# Design review: a minibinder against a DUF6318 domain-containing protein

A tyrosine stood out as the only aromatic residue in a glutamate-rich site on the target, a DUF6318 domain-containing protein. This review compares variants of a 79-residue minibinder against it. Nothing was assayed: all structures and effects on binding were predicted by a model.

Target sequence: MTKRNRLTAILSAACLLATLTACTEGSPAAGRPDSTADGTNSTPTTIPTPSSPSVPAATTAPERPAAARGLDLASAEAFYRHYVDLMNYAAKTGQTSELLAASDPGCEGCKEYAGYVSKVNEANGGIRGDYTEKVKEVSELVRGESGRVGGSAVVTVGAYTSRTSPSAEPVVSKAKEYTEEIALSPSDGNWVMYEIQLESR

Starting binder: GREVLERITLITKVGGGPVRAVFDIFRADENDPTRFDAELRLFDAASGELDFEREVPKIPRREAERLKALFLAIFPPEQ

Co-folded model of the target and the binder:
Amino acid sequence: MTKRNRLTAILSAACLLATLTACTEGSPAAGRPDSTADGTNSTPTTIPTPSSPSVPAATTAPERPAAARGLDLASAEAFYRHYVDLMNYAAKTGQTSELLAASDPGCEGCKEYAGYVSKVNEANGGIRGDYTEKVKEVSELVRGESGRVGGSAVVTVGAYTSRTSPSAEPVVSKAKEYTEEIALSPSDGNWVMYEIQLESR
Amino acid sequence: GREVLERITLITKVGGGPVRAVFDIFRADENDPTRFDAELRLFDAASGELDFEREVPKIPRREAERLKALFLAIFPPEQ
């Protein structure tokens, strides 16, 4: 590994602008996960692995795994993946307290996401379909001199339907790929989400 | 080029090496004051070589300001 590889790692980690996947199609509401999202990519390998039956564990909030504890870069990535699990739990149940507890109080993207999933769950009993963020790729994370860590991730969301009030017509959203820009901050010896911005271009 | 509406330049360290980071907000369209491009460039501070460049085009002001805040949260200005 050369000195340039160190700077290349910098480039991966400084992905404030990681969204130029070359396309700027569609612009759903900024910071808003979805009212019109679409996509054609669901996993056609949906042959459920019979050896992995679904268990009711999805009814309890994910707990921070041991790998996500602490303030090194490995724990930062593990925390981000855990945060996505918290986002998915909140979307499924409408329960946002664990997500927000893992978020800085000033995180605008965190509050926007929590508000959306809470509203949809109150209005019609949830989001139907495969509204599950799956992490496809996490950029190399970098710690700045502030002690905060920055990076981005490519995530996919499956096809789903939603409505924001009991009388609203359901909105059908296709599977889609997003980029999330993130900043993580130390708080009481662990990472929290300092800011997150979803970009659906 | 495009009109630079805001530029933040910092010398900082990433991976133990000195980096000059330049974050810009541009007017994305002369005829639409509600759309902006945000761009981050990272240069090796010793050689001046551009090592990284990414752009988020045609975003509203709120998103551009959030990206600026995210950049500064990771790389605070020296003083």
């Amino acid at each position: 590994m050369t000195k340039r590889n160190r700077l290349t790692a910098i480039l991966s980690a400084a992905c404030l602008l990681a969204t130029l996947t070359a396309c700027t199609e569609g612009s759903p509401a900024a910071g808003r996960p979805d009212s019109t999202a679409d996509g054609t990519n669901s996993t056609p390998t949906t042959i459920p692995t019979p050896s992995s039956p679904s268990v009711p564990a999805a009814t309890t909030a994910p707990e921070r795994p041991a790998a996500a504890r602490g303030l090194d870069l490995a724990s930062a990535e593990a925390f981000y993946r855990h945060y996505v699990d918290l986002m998915n739990y909140a979307a499924k149940t409408g329960q946002t307290s664990e997500l927000l507890a893992a978020s800085d109080p000033g995180c605008e993207g965190c509050k926007e996401y929590a508000g959306y999933v809470s509203k949809v769950n109150e209005a019609n009993g949830g989001i139907r379909g495969d509204y599950t963020e799956k992490v496809k790729e996490v950029s190399e994370l970098v710690r700045g001199e502030s002690g905060r860590v920055g990076g981005s991730a490519v995530v996919t969301v499956g096809a789903y339907t939603s409505r924001t009030s009991p009388s609203a017509e359901p909105v059908v959203s296709k599977a889609k790929e997003y980029t999330e820009e993130i900043a993580l901050s130390p708080s009481d010896g662990n990472w929290v989400m300092y800011e997150i911005q979803l970009e659906s271009r | 080029g495009r009109e630079v509406l805001e530029r933040i330049t910092l010398i900082t360290k990433v991976g133990g090496g000195p980096v000059r980071a330049v974050f810009d907000i541009f007017r994305a369209d002369e005829n639409d004051p509600t759309r902006f491009d945000a761009e981050l460039r990272l240069f090796d501070a010793a050689s001046g070589e551009l090592d990284f460049e990414r752009e988020v085009p045609k975003i509203p002001r709120r998103e551009a300001e959030r990206l600026k805040a995210l950049f500064l949260a990771i790389f605070p200005p020296e003083q």

Each trial applied its substitutions to the baseline, the best design up to that point.

## The helix face and the loop after the first strand

Trial 1 made p.Glu63Lys + p.Ala73Leu in the binder's helix. Glu63 had rested against target Gln197, while Ala73 had met target Tyr194 and made backbone hydrogen bonds to target Ser146 and Arg148. The variant was a far poorer predicted binder. It could not be placed reliably on the target. Leucine may have been too bulky beside the tyrosine, but its effect could not be separated from the charge reversal.

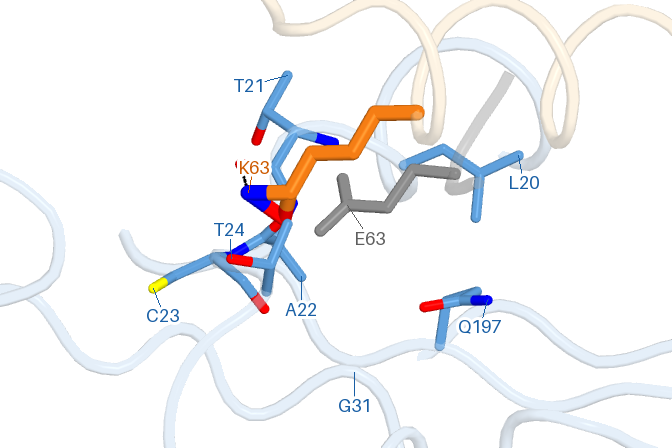
Binder p.Glu63Lys, with the old side chain gray, the new one orange, and target residues including Thr21 and Gln197 blue. Each close-up shows one of several predicted models, with close polar atoms joined by dashes; only those that persist from model to model count as bonds in the text.

Trial 2 combined p.Gly15Asn + p.Glu63Leu + p.Leu70Met. Binder Gly15, in a loop, had no consistent partner, Glu63 lay on target Gln197, and Leu70 covered target Glu181, Ile182 and Ala183. The calculation favored the variant, which became the baseline. In a shifted pose, Met70 kept target Glu181 and Ile182 and reached Glu195. Asn15 grazed the target around Val142 and Arg143, Leu63 brushed target Thr21 and Gln197, and binder Ile74 lost target Val149. Removing a carboxylate near an acidic surface may have helped, as may methionine's flexibility, though no substitution was tested alone.

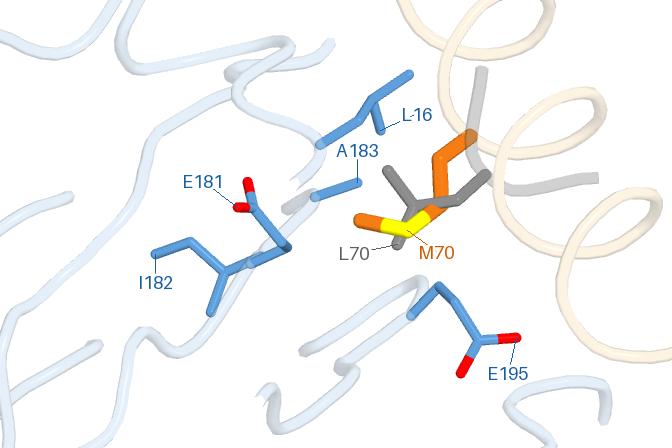
Binder p.Leu70Met beside target Glu181, Ile182, Ala183 and Glu195.

## The sheet and the helix's C-terminal end

Trial 3 introduced p.Lys13Ala + p.Arg54Pro. Binder Lys13, in the first strand, had skimmed target Glu145, and Arg54, in the fourth, had leaned on target Leu17. The pair was far inferior by the score. The binder moved, leaving Ala13 in faint contact with target Arg143 through Glu145 and Pro54 with target Ala14, although Ile74 regained target Val149. Losing the long arginine side chain was a plausible cost, and proline, which lacks a backbone NH, may also have disturbed the strand.

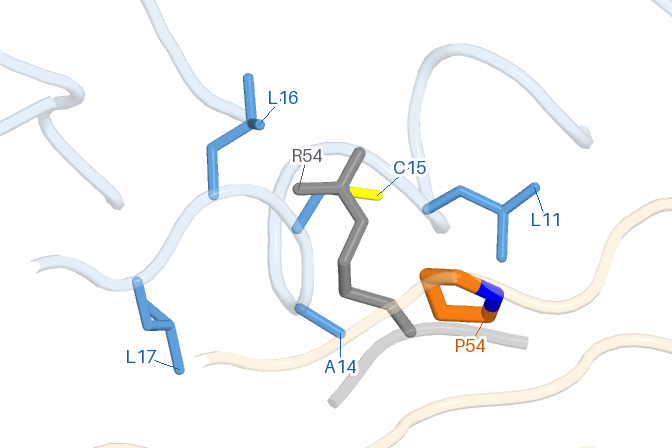
Binder p.Arg54Pro near target Ala14, Leu16 and Leu17.

Trial 4 tested p.Leu40Met + p.Ile74Ser. Binder Leu40, in the third strand, had touched target Ala14. Ile74, near the helix's end, had contacted target Ala183 and hydrogen-bonded through its backbone to target Ser146. These substitutions were predicted to diminish binding greatly, and no dependable pose emerged. Small, polar serine probably gave up hydrophobic packing, although Met40 may have contributed.

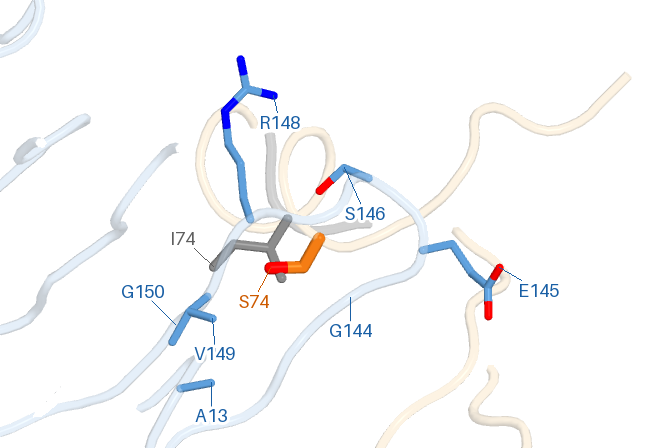
Binder p.Ile74Ser, laid onto the baseline pose, with target Ser146, Arg148, Val149 and Gly150.

Trial 5 comprised p.Pro60Val + p.Leu63Gly + p.Phe75Val. Binder Pro60, in the loop before the helix, had no regular contact, Leu63 lightly met target Thr21 and Gln197, and Phe75 lay over target Gly144. The calculation strongly disfavored the combination and left its placement uncertain. Glycine may have loosened the helix, and valine would cover less of the target's backbone than an aromatic ring.

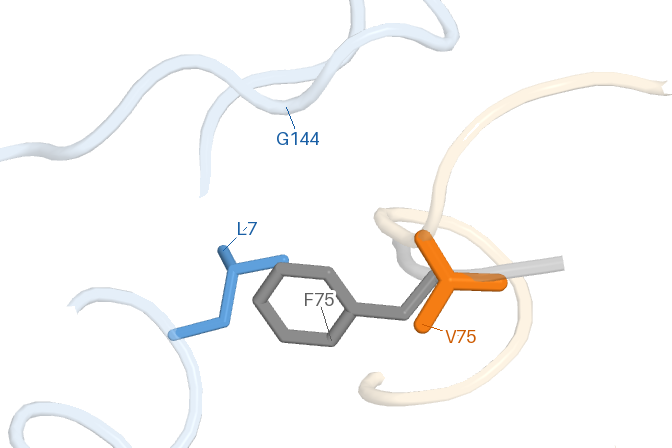
Binder p.Phe75Val with target Leu7 and Gly144.

Trial 6 paired p.Arg35Val + p.Arg54Ile. Binder Arg35 sat in a loop without a steady partner, whereas Arg54 contacted target Leu17. The result was a much poorer predicted binder, with no trustworthy pose. Isoleucine suits strands, so this trial and trial 3 together suggested a need for arginine's length or charge at position 54. Both, however, carried a second substitution.

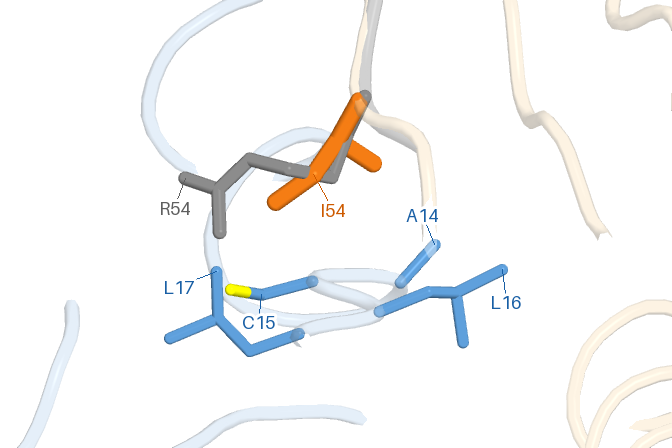
Binder p.Arg54Ile, superposed on the baseline pose, beside target Ala14 through Leu17.

Trial 7 made p.Asn15Tyr + p.Lys58Met + p.Ala73Leu. Binder Asn15 had grazed target Ala9, Glu140, Val142 and Arg143, and Lys58, in the fourth strand, had no lasting contact. Ala73 had nestled against target Arg148 and Tyr194, its backbone bonded to Ser146 and Arg148. By the score, the variant was far inferior. Its contacts could not be assigned with confidence. Leu73 had now appeared in two such variants, consistent with limited room there, though not proof of it.

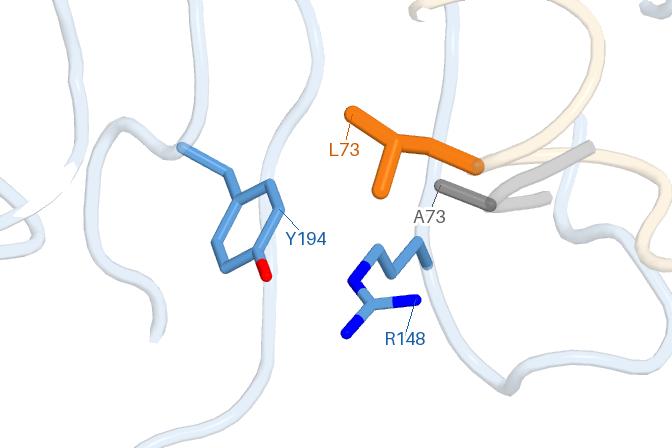
Binder p.Ala73Leu with target Arg148 and Tyr194.

## The acidic patch and the rim of the interface

Trial 8 introduced p.Phe23Val + p.Arg66Asn. Binder Phe23, in the second strand, had no stable target contact. Arg66, in the helix, had lain against target Glu108 and Glu195 and formed salt bridges with Glu108 and Glu112. The calculation disfavored the change. Neither new residue held a contact in the shifted pose, though binder Met70 gained target Ala183. Short, neutral asparagine could not replace the salt bridges, a likely cost, and losing Phe23 may have affected the binder's own fold.

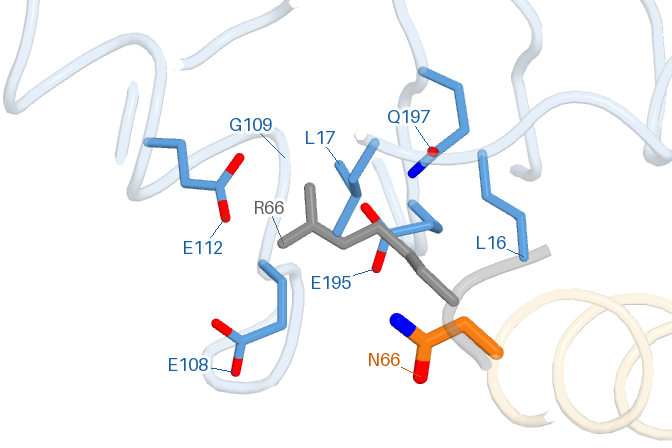
Binder p.Arg66Asn near target Glu108, Glu112, Glu195 and Gln197.

Trial 9 tested p.Val14Ile + p.Glu49Lys. Binder Val14, in the first strand, had touched target Arg6 and Ile10, while loop residue Glu49 had no regular partner. The pair was predicted to boost binding and was carried forward. With the pose adjusted, Ile14 met target Ile10 and Val142, and binder Ile74 recovered target Val149. Lys49 made no steady contact, but the charge reversal may have suited the acidic site from a distance. Either substitution could have been responsible.

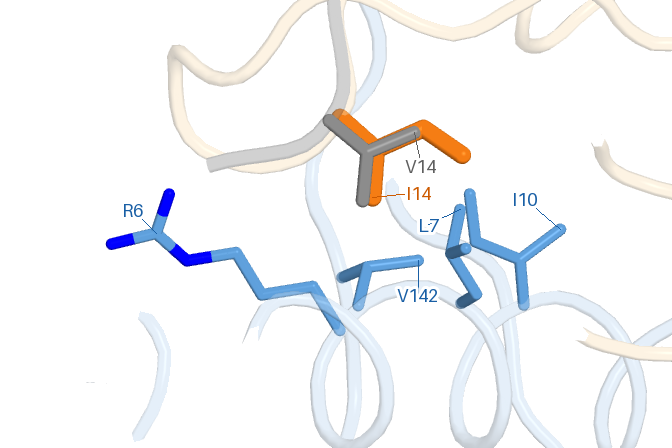
Binder p.Val14Ile among target Arg6, Leu7, Ile10 and Val142.

Trial 10 combined p.Glu53Ser + p.Arg66His. Binder Glu53, in the fourth strand, had no persistent contact. Arg66 had salt-bridged target Glu108 and Glu112 and also touched Glu195 and Gln197. This variant was a poorer predicted binder. His66 still met target Glu108 and hydrogen-bonded to Gln197, but the salt bridges were gone. Ser53 found no partner, and binder Leu67 slipped off target Gln197 as the pose moved. As with asparagine, a shorter, mostly neutral side chain seemed a weak match for the glutamates.

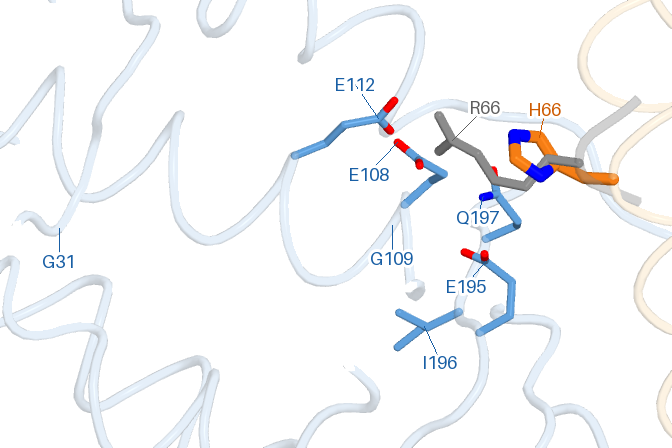
Binder p.Arg66His with target Glu108, Glu112, Glu195 and Gln197.

Trial 11 made p.Ile14Val + p.Arg62His. Binder Ile14 had contacted target Ile10 and Val142, and Arg62, early in the helix, had hydrogen-bonded to the backbone of target Pro33. The variant was superior by the score and became the baseline. Val14 kept target Val142, His62 had no steady contact, and a shift gave binder Leu63 a backbone hydrogen bond to target Gln197. The helix may have seated better, but the contacts did not clearly explain the gain. Isoleucine at position 14 was evidently dispensable.

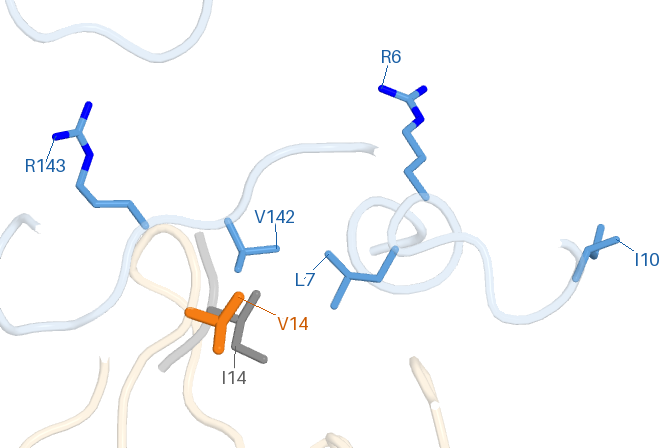
Binder p.Ile14Val near target Ile10, Val142 and Arg143.

## The middle of the helix

Trial 12 comprised p.Glu53Gln + p.Arg66Asn + p.Leu67His. Binder Glu53 had no consistent partner, Arg66 paired with target Glu108 and Glu112 and touched Glu195, and Leu67 rested on target Glu181 and Gln197. The calculation heavily disfavored the set. Gln53 stayed unengaged, Asn66 hydrogen-bonded to target Gln197, and His67 to target Glu199. In the altered pose, binder Val56 lost target Glu199, and Leu63 lost its bond to target Gln197. The new hydrogen bonds apparently did not repay the lost salt bridges and packing.

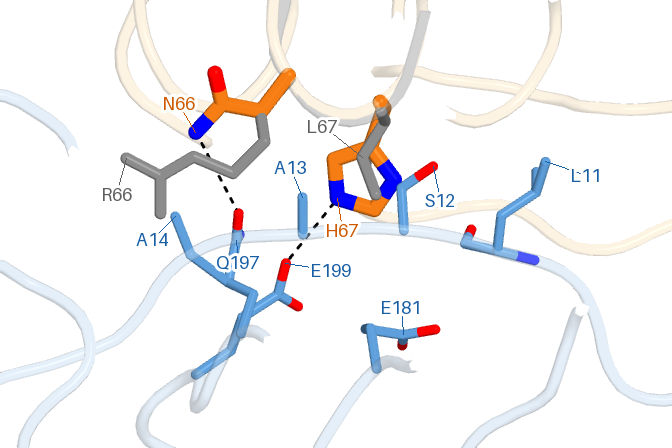
Binder p.Arg66Asn + p.Leu67His, with the baseline laid onto the new pose, near target Glu181, Gln197 and Glu199.

Trial 13 introduced p.Ile59His + p.Met70Arg + p.Ala73Asp. Binder Ile59, in the fourth strand, had brushed target Gln197 and Glu199. Met70 had spanned target Glu181, Ile182, Ala183 and Glu195, and Ala73 had sat against target Arg148 and Tyr194. Binding was predicted to diminish sharply. Yet His59 hydrogen-bonded to target Gln197 and Glu199, Arg70 salt-bridged target Glu195, and Asp73 kept alanine's backbone bonds while adding a hydrogen bond to target Tyr194. As the pose shifted, binder Leu67 lost target Glu181 and Gln197, and Leu63 lost its backbone bond. Lost packing and the cost of stripping water from charged groups probably outweighed the added polar contacts.

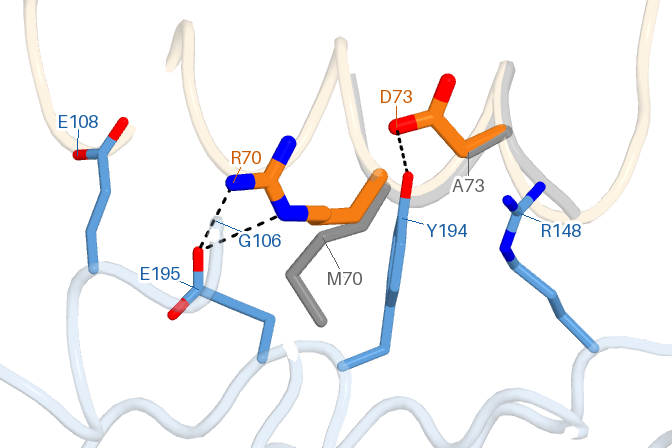
Binder p.Met70Arg + p.Ala73Asp, with the baseline overlaid on the new pose, beside target Arg148, Tyr194 and Glu195.

## The helix tip and the fourth strand

Trial 14 paired p.Phe52Leu + p.Pro76Gly. Binder Phe52, in the fourth strand, had only skimmed target Leu7, and Pro76, just past the helix, had lain against target Ser146. The variant was a better predicted binder, and both substitutions were kept. Leu52 had no steady contact and Gly76 merely grazed target Ser146, but the pose shifted and binder Phe75 gained target Val142. A more flexible helix exit may have let the ring settle there, although glycine's effect was not isolated.

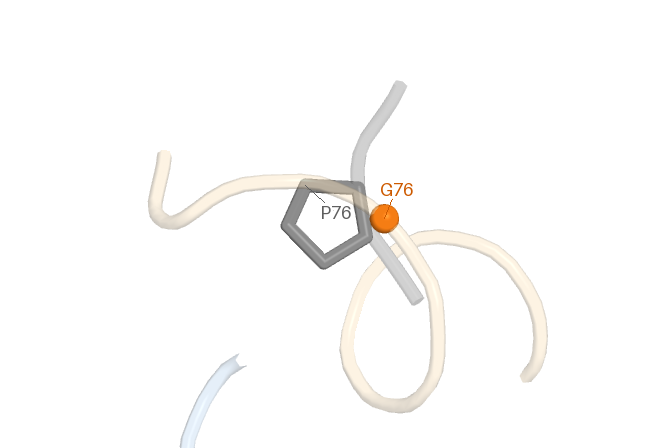
Binder p.Pro76Gly, with the baseline laid onto the new pose and no target residue near enough to draw.

Trial 15 tested p.Ile59Thr + p.Ile74Leu. Binder Ile59 had lightly met target Gln197 and Glu199. Ile74 had fitted against target Arg148, Val149, Gly150 and Ala183, its backbone bonded to Ser146. The pair was greatly inferior by the score. Leu74 kept those contacts except target Ala183, Thr59 had no regular partner, and a shift cost binder Leu63 its bond to target Gln197. Leucine is about as hydrophobic as isoleucine, so shape may have mattered at position 74, though Thr59 could have shared the cost.

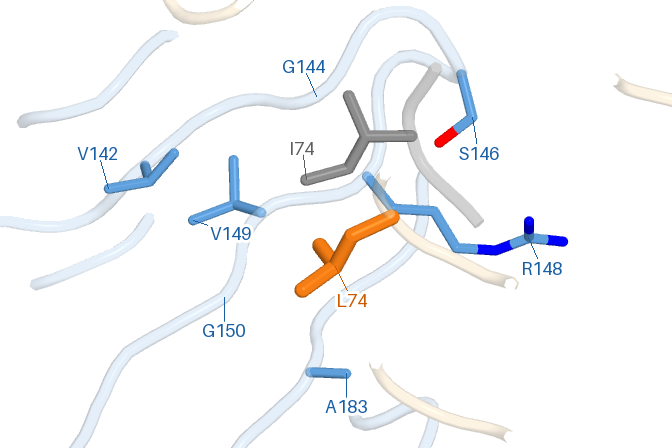
Binder p.Ile74Leu with target Ser146, Arg148, Val149, Gly150 and Ala183.

Trial 16 made p.Leu63Phe + p.Ile74Lys. Binder Leu63 had rested on target Gln197 and bonded to it through the backbone, while Ile74 had occupied the same niche by target Val149 and Ala183. The calculation strongly disfavored the variant. The binder took a different pose, with Phe63 against target Glu108 and Gln197, and Lys74 exchanging isoleucine's contacts for a salt bridge to target Glu181. A charged side chain probably could not settle in that largely nonpolar niche.

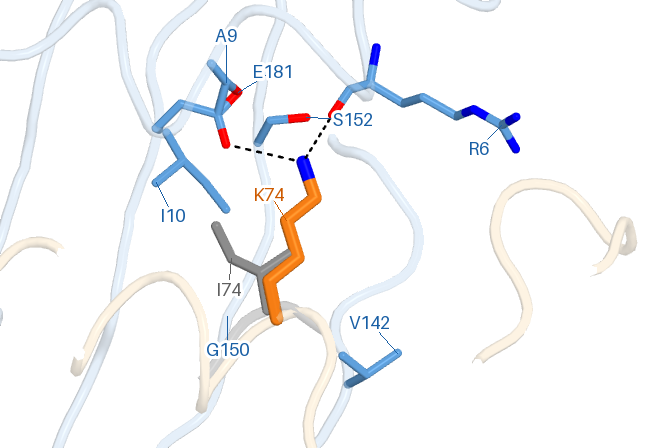
Binder p.Ile74Lys, with the baseline superposed on the new pose, near target Val142, Gly150, Ser152 and Glu181.

## The whole interface

The best design came from trial 14: GREVLERITLITKVNGGPVRAVFDIFRADENDPTRFDAELRLFDAASGKLDLEREVPKIPRHLAERLKAMFLAIFGPEQ

It differed from the start by p.Gly15Asn + p.Glu49Lys + p.Phe52Leu + p.Arg62His + p.Glu63Leu + p.Leu70Met + p.Pro76Gly. It was a far better predicted binder, with a confidently modelled interface.

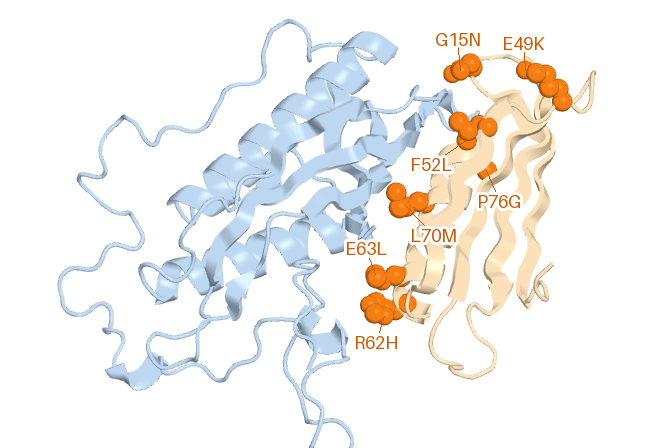
The final complex, with the target pale blue, the binder pale orange, and side chains that differ from the start as orange spheres.

The predictions favored a binder helix with a largely nonpolar face: Leu63 and Leu67 by target Gln197, Met70 across target Glu181 through Ala183, small Ala73 beside target Tyr194, branched Ile74 by target Val149 and Ala183, and aromatic Phe75 on target Val142. They also favored a long, positive side chain at binder position 66, facing target Glu108 and Glu112. In support, binder Lys13 and Asn15 paired their backbones with target Glu145 and Arg143, binder Val14 met target Val142, and binder Arg54 hydrogen-bonded to target Ser139.

Because substitutions always came in groups, each preference remained an inference. The predictions argued against replacing binder Arg54, Arg66 or Ile74, enlarging Ala73, or trading the packing of Leu67 and Met70 for extra polar contacts.